The binder covered a helical stretch and the neighboring loops of a Mov34/MPN/PAD-1 protein from Actinomycetes, a surface on which methionine, leucine and histidine side chains lay among polar and charged ones. All structures and binding effects described here were computed, and are plausible estimates rather than measurements.

Target sequence: MLTIRADLVDAMVAHARADHPDEACGLIAGPEGSDRPQRFIQMVNAERSPTFYQFDSMEQLKVHREMEAADEVPVVIYHSHTATEPYPSRTDIAIAAEPDAHYVLIGTRDPEQHELRSYRIVDGTVTEEPVTIVEQY

Starting minibinder, 68 residues: SRERWVEQHRQMLDRVLDQLQPLRDAIENPGDSPEYRAMTPEQREEMRARYEYFLELAEELVEYLAEQ

The predicted pose of the binder on its target:
Amino acid sequence: MLTIRADLVDAMVAHARADHPDEACGLIAGPEGSDRPQRFIQMVNAERSPTFYQFDSMEQLKVHREMEAADEVPVVIYHSHTATEPYPSRTDIAIAAEPDAHYVLIGTRDPEQHELRSYRIVDGTVTEEPVTIVEQY
Amino acid sequence: SRERWVEQHRQMLDRVLDQLQPLRDAIENPGDSPEYRAMTPEQREEMRARYEYFLELAEELVEYLAEQ
């Protein structure tokens, strides 16, 4: 189950809508062990593509070092799908390397309504989880 | 934890080294690469820039891992 602040959901949705029709991506850091997304980190989609995303490798390294220095981990890893349902593709599953993270997908195919789903991806197995939106933790 | 970050950096280094090998082969042995020979000067310049990018990234990853 993912418990997440409304302002963080708004930030992910805003990024996904701004980048449409290209896939948006990023992560939300939080204290290790807390399972509490805290710090929103928008990232560049190195693919610049409506059907794939990949973090820029140098940006990813910089962000990883910043999280390590702050005793943070990626609690949420998000990206958007601009033409298909918000479900992890085969490629998304193959590249998933954070079994303890929540993989959030945002569908932007409907210009008036977004779709938001959360998944756990563990050893290639995808499990959808409930999302609870809160004002504060 | 340091253990998780060491593993993440090691995985990133592996992917970077996989990117570097074909770029280095093409740049250092252009006679052996019909694809490289067919490239424009602009495409070759972009390939060299990508090689330098991944080389810098690999050096930073190796430095981090050596400090652990």

Helices 1 and 3 of the binder faced the target helix running from Ser57 to Glu68, and helix 1 also reached target Glu32, Val73, Pro74 and Glu98. Each mutant was compared with the template, meaning the best design at that point.

The first mutant, Trp5→Tyr, altered a helix 1 residue that lay against target His64, Met67, Glu68 and Pro74. On this prediction, the substitution would make binding weaker. The mutant could not be placed reliably on the target, perhaps because the starting arrangement depended on the broad indole ring to span that patch.

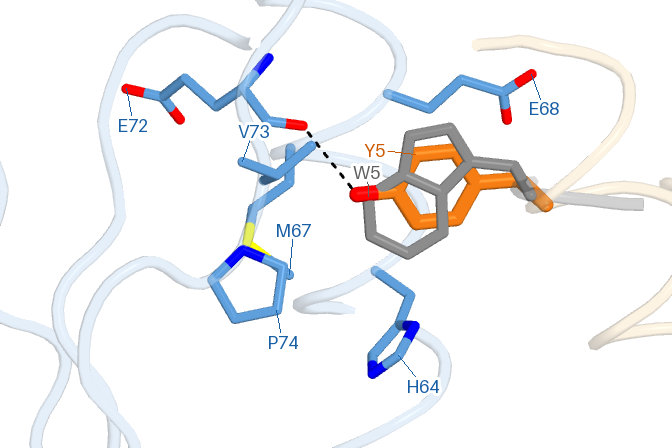
Trp5→Tyr, with the old side chain in gray, the new one in orange, and target residues including His64, Met67, Glu68 and Pro74 in blue. The close-ups each come from a single predicted structure, whose polar contacts are dashed; a bond that most other predictions lack is treated as absent in the text.

Met12→Phe replaced a helix 1 side chain that touched target Gln60 and Leu61. Adding it to the binder was predicted to loosen binding. Phe12 met target Ser57 instead, and the binder shifted, gaining contacts with target Lys62 and a hydrogen bond to His64 but losing its links to Glu32, Val73 and Glu98. The rigid ring may have fitted poorly where flexible methionine could adapt.

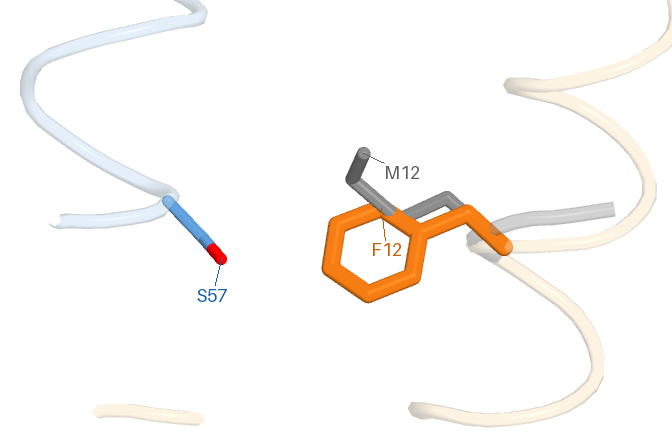
Met12→Phe beside target Ser57, with the old binder laid onto the new pose.

His9→Phe changed a helix 1 residue that only grazed target Leu61, His64, Arg65 and Glu68. The substitution was expected to strengthen the complex greatly, and this mutant became the template. Phe9 settled against target Gln60, Leu61 and His64, probably because a nonpolar ring suited the surface around the leucine. The binder also shifted: its Arg2 formed a salt bridge with target Glu68 and its Trp5 hydrogen-bonded to target Glu98, while its Ser1 and Arg4 lost their earlier partners.

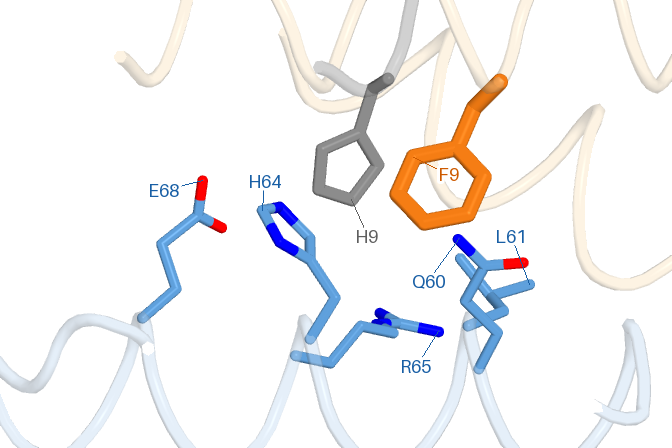
His9→Phe among target Gln60, Leu61, His64, Arg65 and Glu68.

In helix 3, Leu57→Arg replaced a residue resting on target Ser57 and Met58. Its modelled effect on binding was severely detrimental. No dependable binding arrangement emerged, suggesting that a long, charged side chain was hard to accommodate against the methionine.

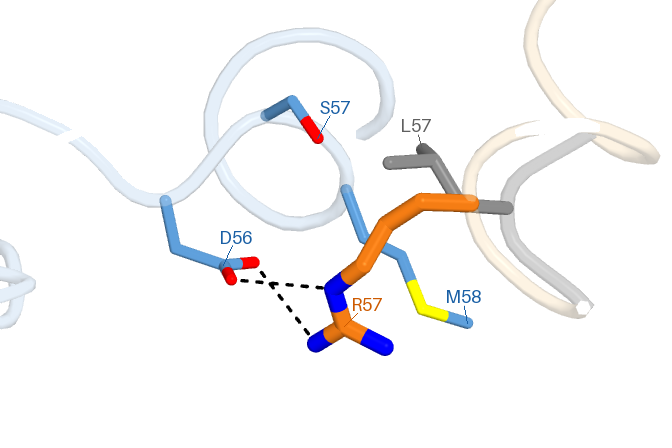
Leu57→Arg near target Asp56, Ser57 and Met58.

Phe9→Glu put an acid in place of the ring lying on target Gln60, Leu61 and His64. On this prediction, binding would be weaker. Glu9 scarcely reached target Leu61, and the links from binder Arg2 to target Glu68 and from binder Trp5 to target Glu98 disappeared. A carboxylate was presumably a poor partner for the leucine.

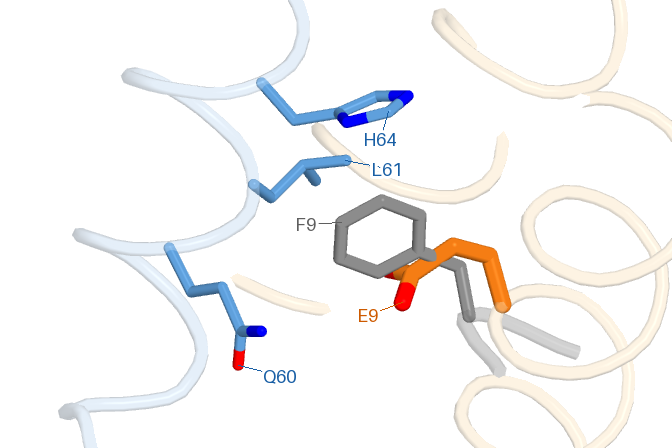
Phe9→Glu with target Gln60, Leu61 and His64.

Tyr53→Gln changed a helix 3 residue that hydrogen-bonded to target Asp56 and the backbone of Ser57 and Met58, while also leaning on Met58. Introducing it was predicted to weaken binding. Gln53 kept no persistent contact with the target. Although glutamine can form hydrogen bonds, it probably lacked the reach and flat surface of tyrosine.

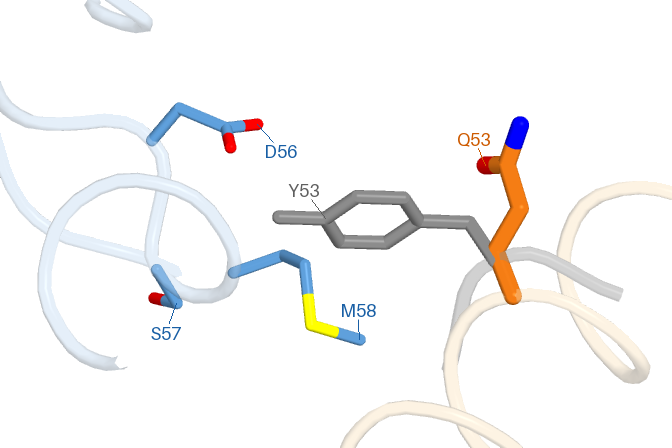
Tyr53→Gln near target Asp56, Ser57 and Met58.

Arg4→Tyr altered a helix 1 residue that, in this template, lay against target Pro99. The substitution was expected to leave the stability of the complex about the same, and was not kept. Tyr4 touched target Ala97 instead, and binder Tyr53 lost its hydrogen bond to the backbone of target Ser57. One loop contact apparently served about as well as the other.

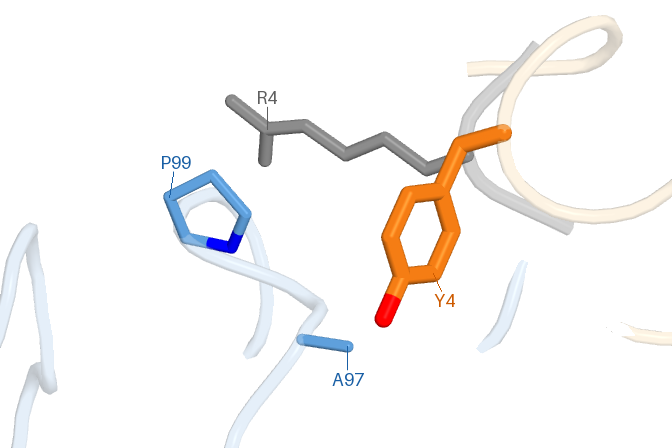
Arg4→Tyr beside target Ala97 and Pro99.

Glu56→Asn shortened and neutralized a helix 3 side chain in contact with target Met58. Its computed effect on binding was roughly neutral, so the template stood. Asn56 only brushed the methionine, while binder Arg4 gained a hydrogen bond to the backbone of target Ala97. Either the diminished contact mattered little or the new bond offset it.

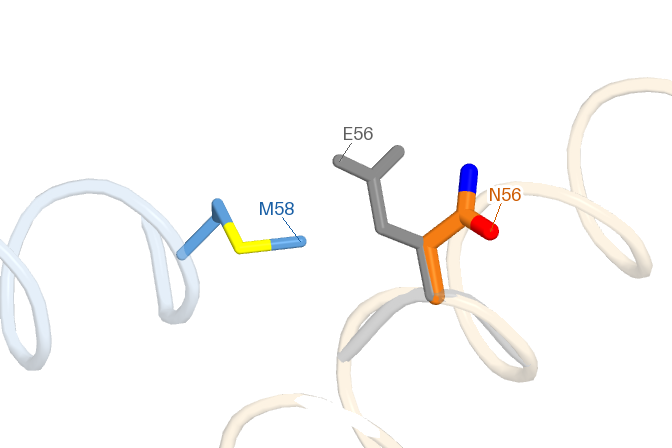
Glu56→Asn next to target Met58.

Tyr53→Arg replaced the tyrosine that engaged target Asp56, Ser57 and Met58. According to the prediction, it would make binding weaker. Arg53 found no lasting partner despite the nearby aspartate. As with glutamine, a flexible polar chain seemed unable to stand in for a rigid ring bearing a hydroxyl.

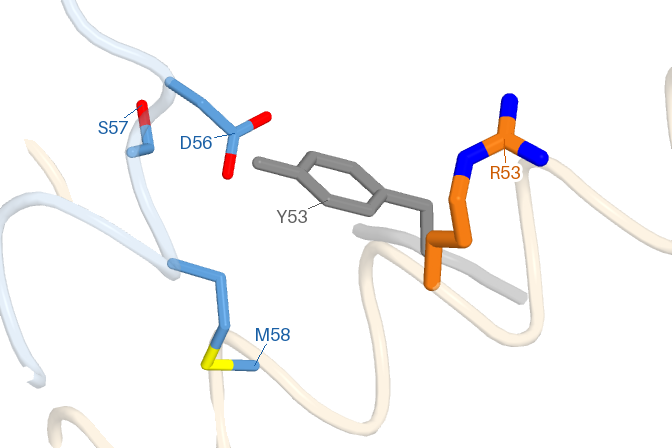
Tyr53→Arg with target Asp56, Ser57 and Met58.

Trp5→Tyr was next made in the Phe9 template, where the tryptophan touched target Gln60, His64 and Glu98 and hydrogen-bonded to Glu98. Adding it was predicted to tighten binding, and the mutant became the template. Tyr5 retained the contacts with target His64 and Glu98, including the hydrogen bond. Binder Arg4 regained its salt bridge with target Glu98, while binder Arg2 lost its bridge to target Glu68. The same substitution had been unfavorable in the starting design, so its value probably depended on the shift that came with Phe9, which brought position 5 to the glutamate.

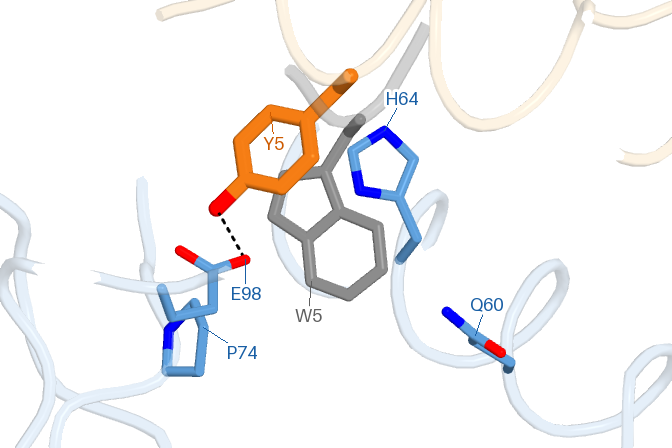
Trp5→Tyr among target Gln60, His64, Pro74 and Glu98.

Glu56→Val placed a branched, nonpolar residue where glutamate had touched target Met58. The complex was expected to be essentially as stable as before, and the template was retained. Val56 also lay against the methionine. Together with the asparagine mutant, this suggested that the position did not need a charge.

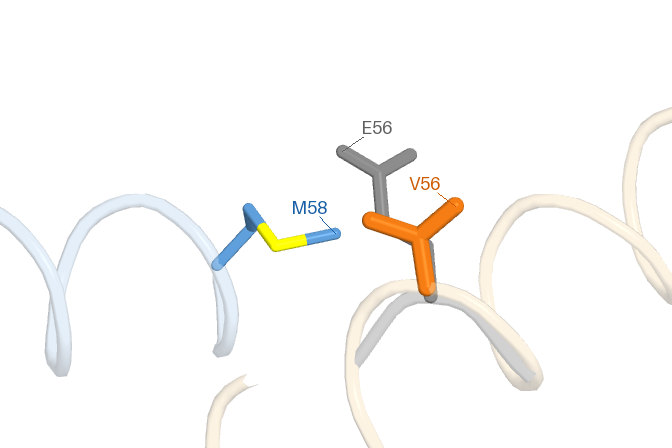
Glu56→Val next to target Met58.

Met47→Val altered a helix 3 residue with no consistent contact with the target. Its predicted effect on binding was neutral, and it was not carried forward. Val47 likewise stayed clear of the target, which probably explained the indifference.

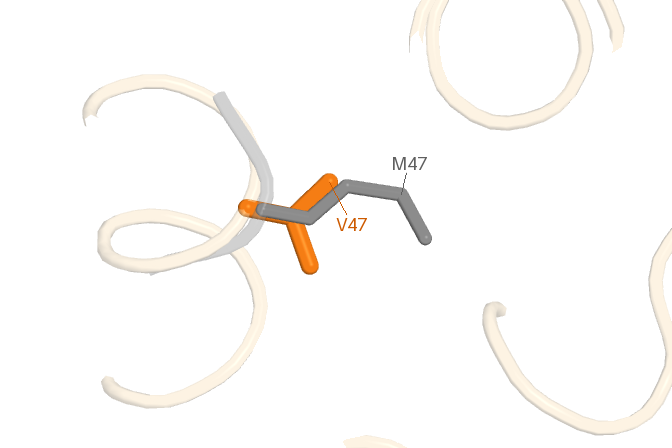
Met47→Val, with no target residue close enough to be drawn.

Glu63→His changed a helix 3 residue that only skimmed target Arg65. On this prediction, binding would be little different, and the template stayed. His63 made no sustained contact, implying that the glutamate had contributed little despite the opposite charge nearby.

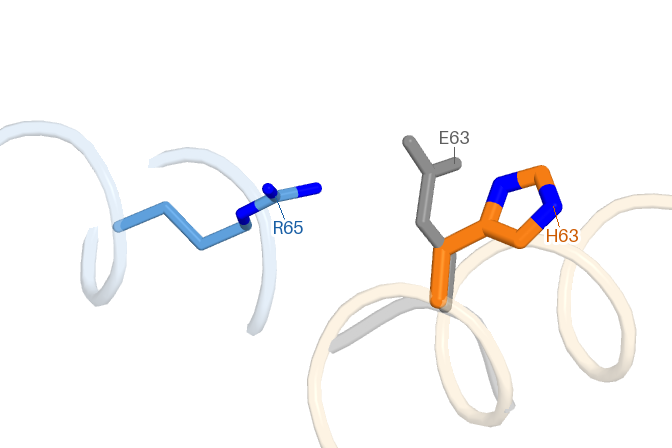
Glu63→His near target Arg65.

Tyr64→Asn removed a helix 3 ring that lay across target Leu61, His64, Arg65 and Glu68, with hydrogen bonds to the histidine and the glutamate. Introducing it was predicted to weaken binding sharply. The binder's position on the target became uncertain. Asparagine was probably too short to supply either the broad packing or the same hydrogen bonds.

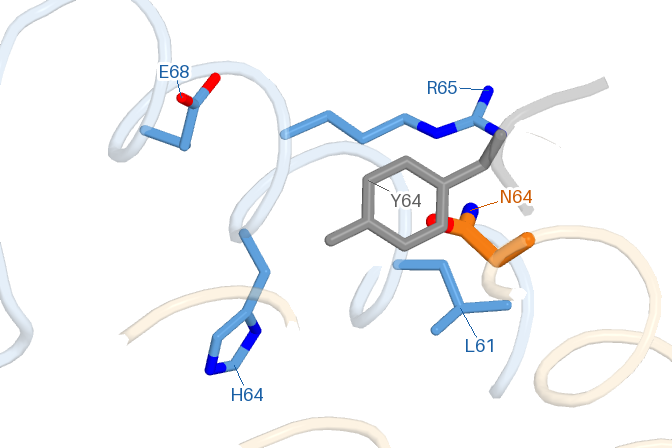
Tyr64→Asn among target Leu61, His64, Arg65 and Glu68.

Tyr5→His exchanged the ring that contacted target His64 and hydrogen-bonded to target Glu98. The substitution was expected to leave the strength of the complex about unchanged, and tyrosine was kept. His5 preserved those interactions, and binder Arg4 added a contact with target Pro99. In this arrangement, a smaller ring able to donate a hydrogen bond appeared sufficient.

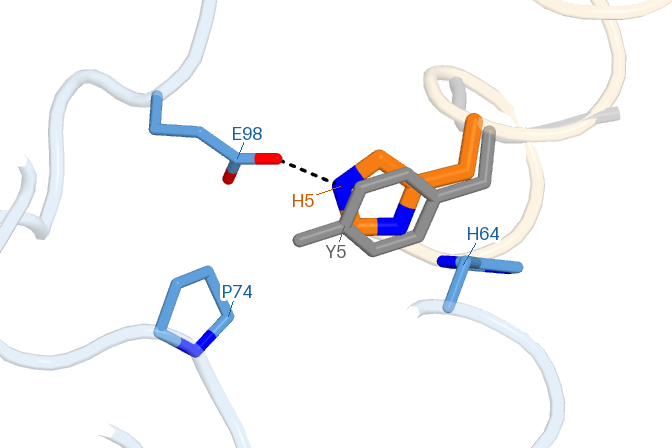
Tyr5→His with target His64, Pro74 and Glu98.

Phe9→Thr replaced the ring that now rested on target Leu61 and His64. Its computed effect on binding was strongly detrimental. The mutant had no well-defined placement on the target, probably because a small, polar side chain left the leucine patch uncovered.

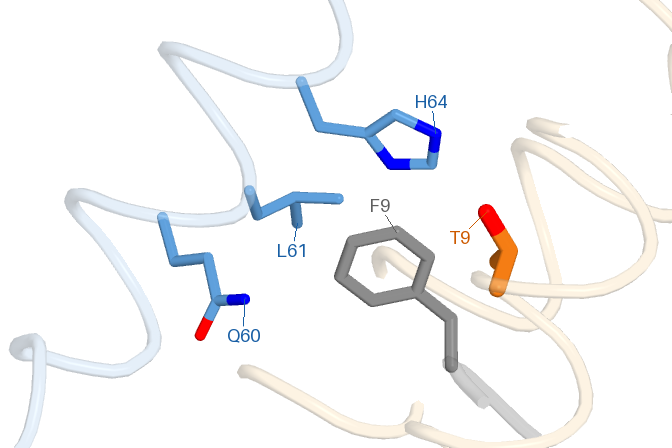
Phe9→Thr near target Gln60, Leu61 and His64.

The best design overall was His9→Phe + Trp5→Tyr. Its interface was modelled with confidence, and it was predicted to bind far better than the starting design.

Final sequence: SRERYVEQFRQMLDRVLDQLQPLRDAIENPGDSPEYRAMTPEQREEMRARYEYFLELAEELVEYLAEQ

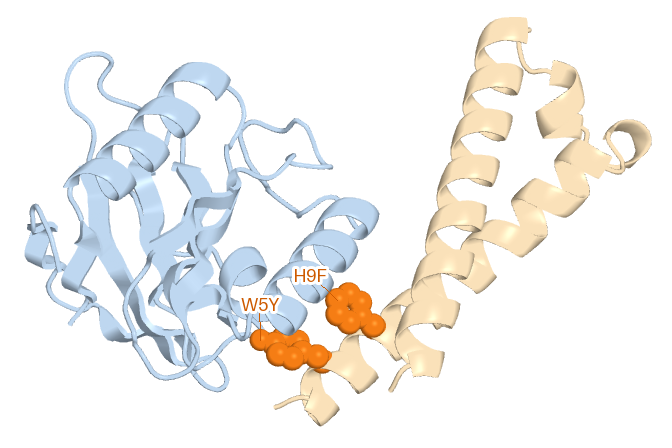
The whole final complex, with the target in pale blue, the binder in pale orange, and the side chains from His9→Phe + Trp5→Tyr as orange spheres.

Taken together, the predictions favored aromatic coverage of target Leu61 and His64, supplied by a nonpolar ring at binder position 9 and a tyrosine at position 64 that also hydrogen-bonded to target His64 and Glu68. Around target Asp56, Ser57 and Met58, they favored tyrosine at binder position 53 and nonpolar leucine at 57. Once binder Phe9 was present, tyrosine or histidine at position 5 suited target Glu98, which also paired with binder Arg4. Binder Leu61 touched target Leu61 and binder Glu67 formed a salt bridge with target Arg65, but neither position was varied.

Binder positions 4, 47, 56 and 63 tolerated the substitutions tried, without predicted gain. The predictions argued against small polar or charged replacements for the rings at positions 9, 53 and 64, against arginine at 57, and, in the starting arrangement, against phenylalanine at 12 or tyrosine at 5.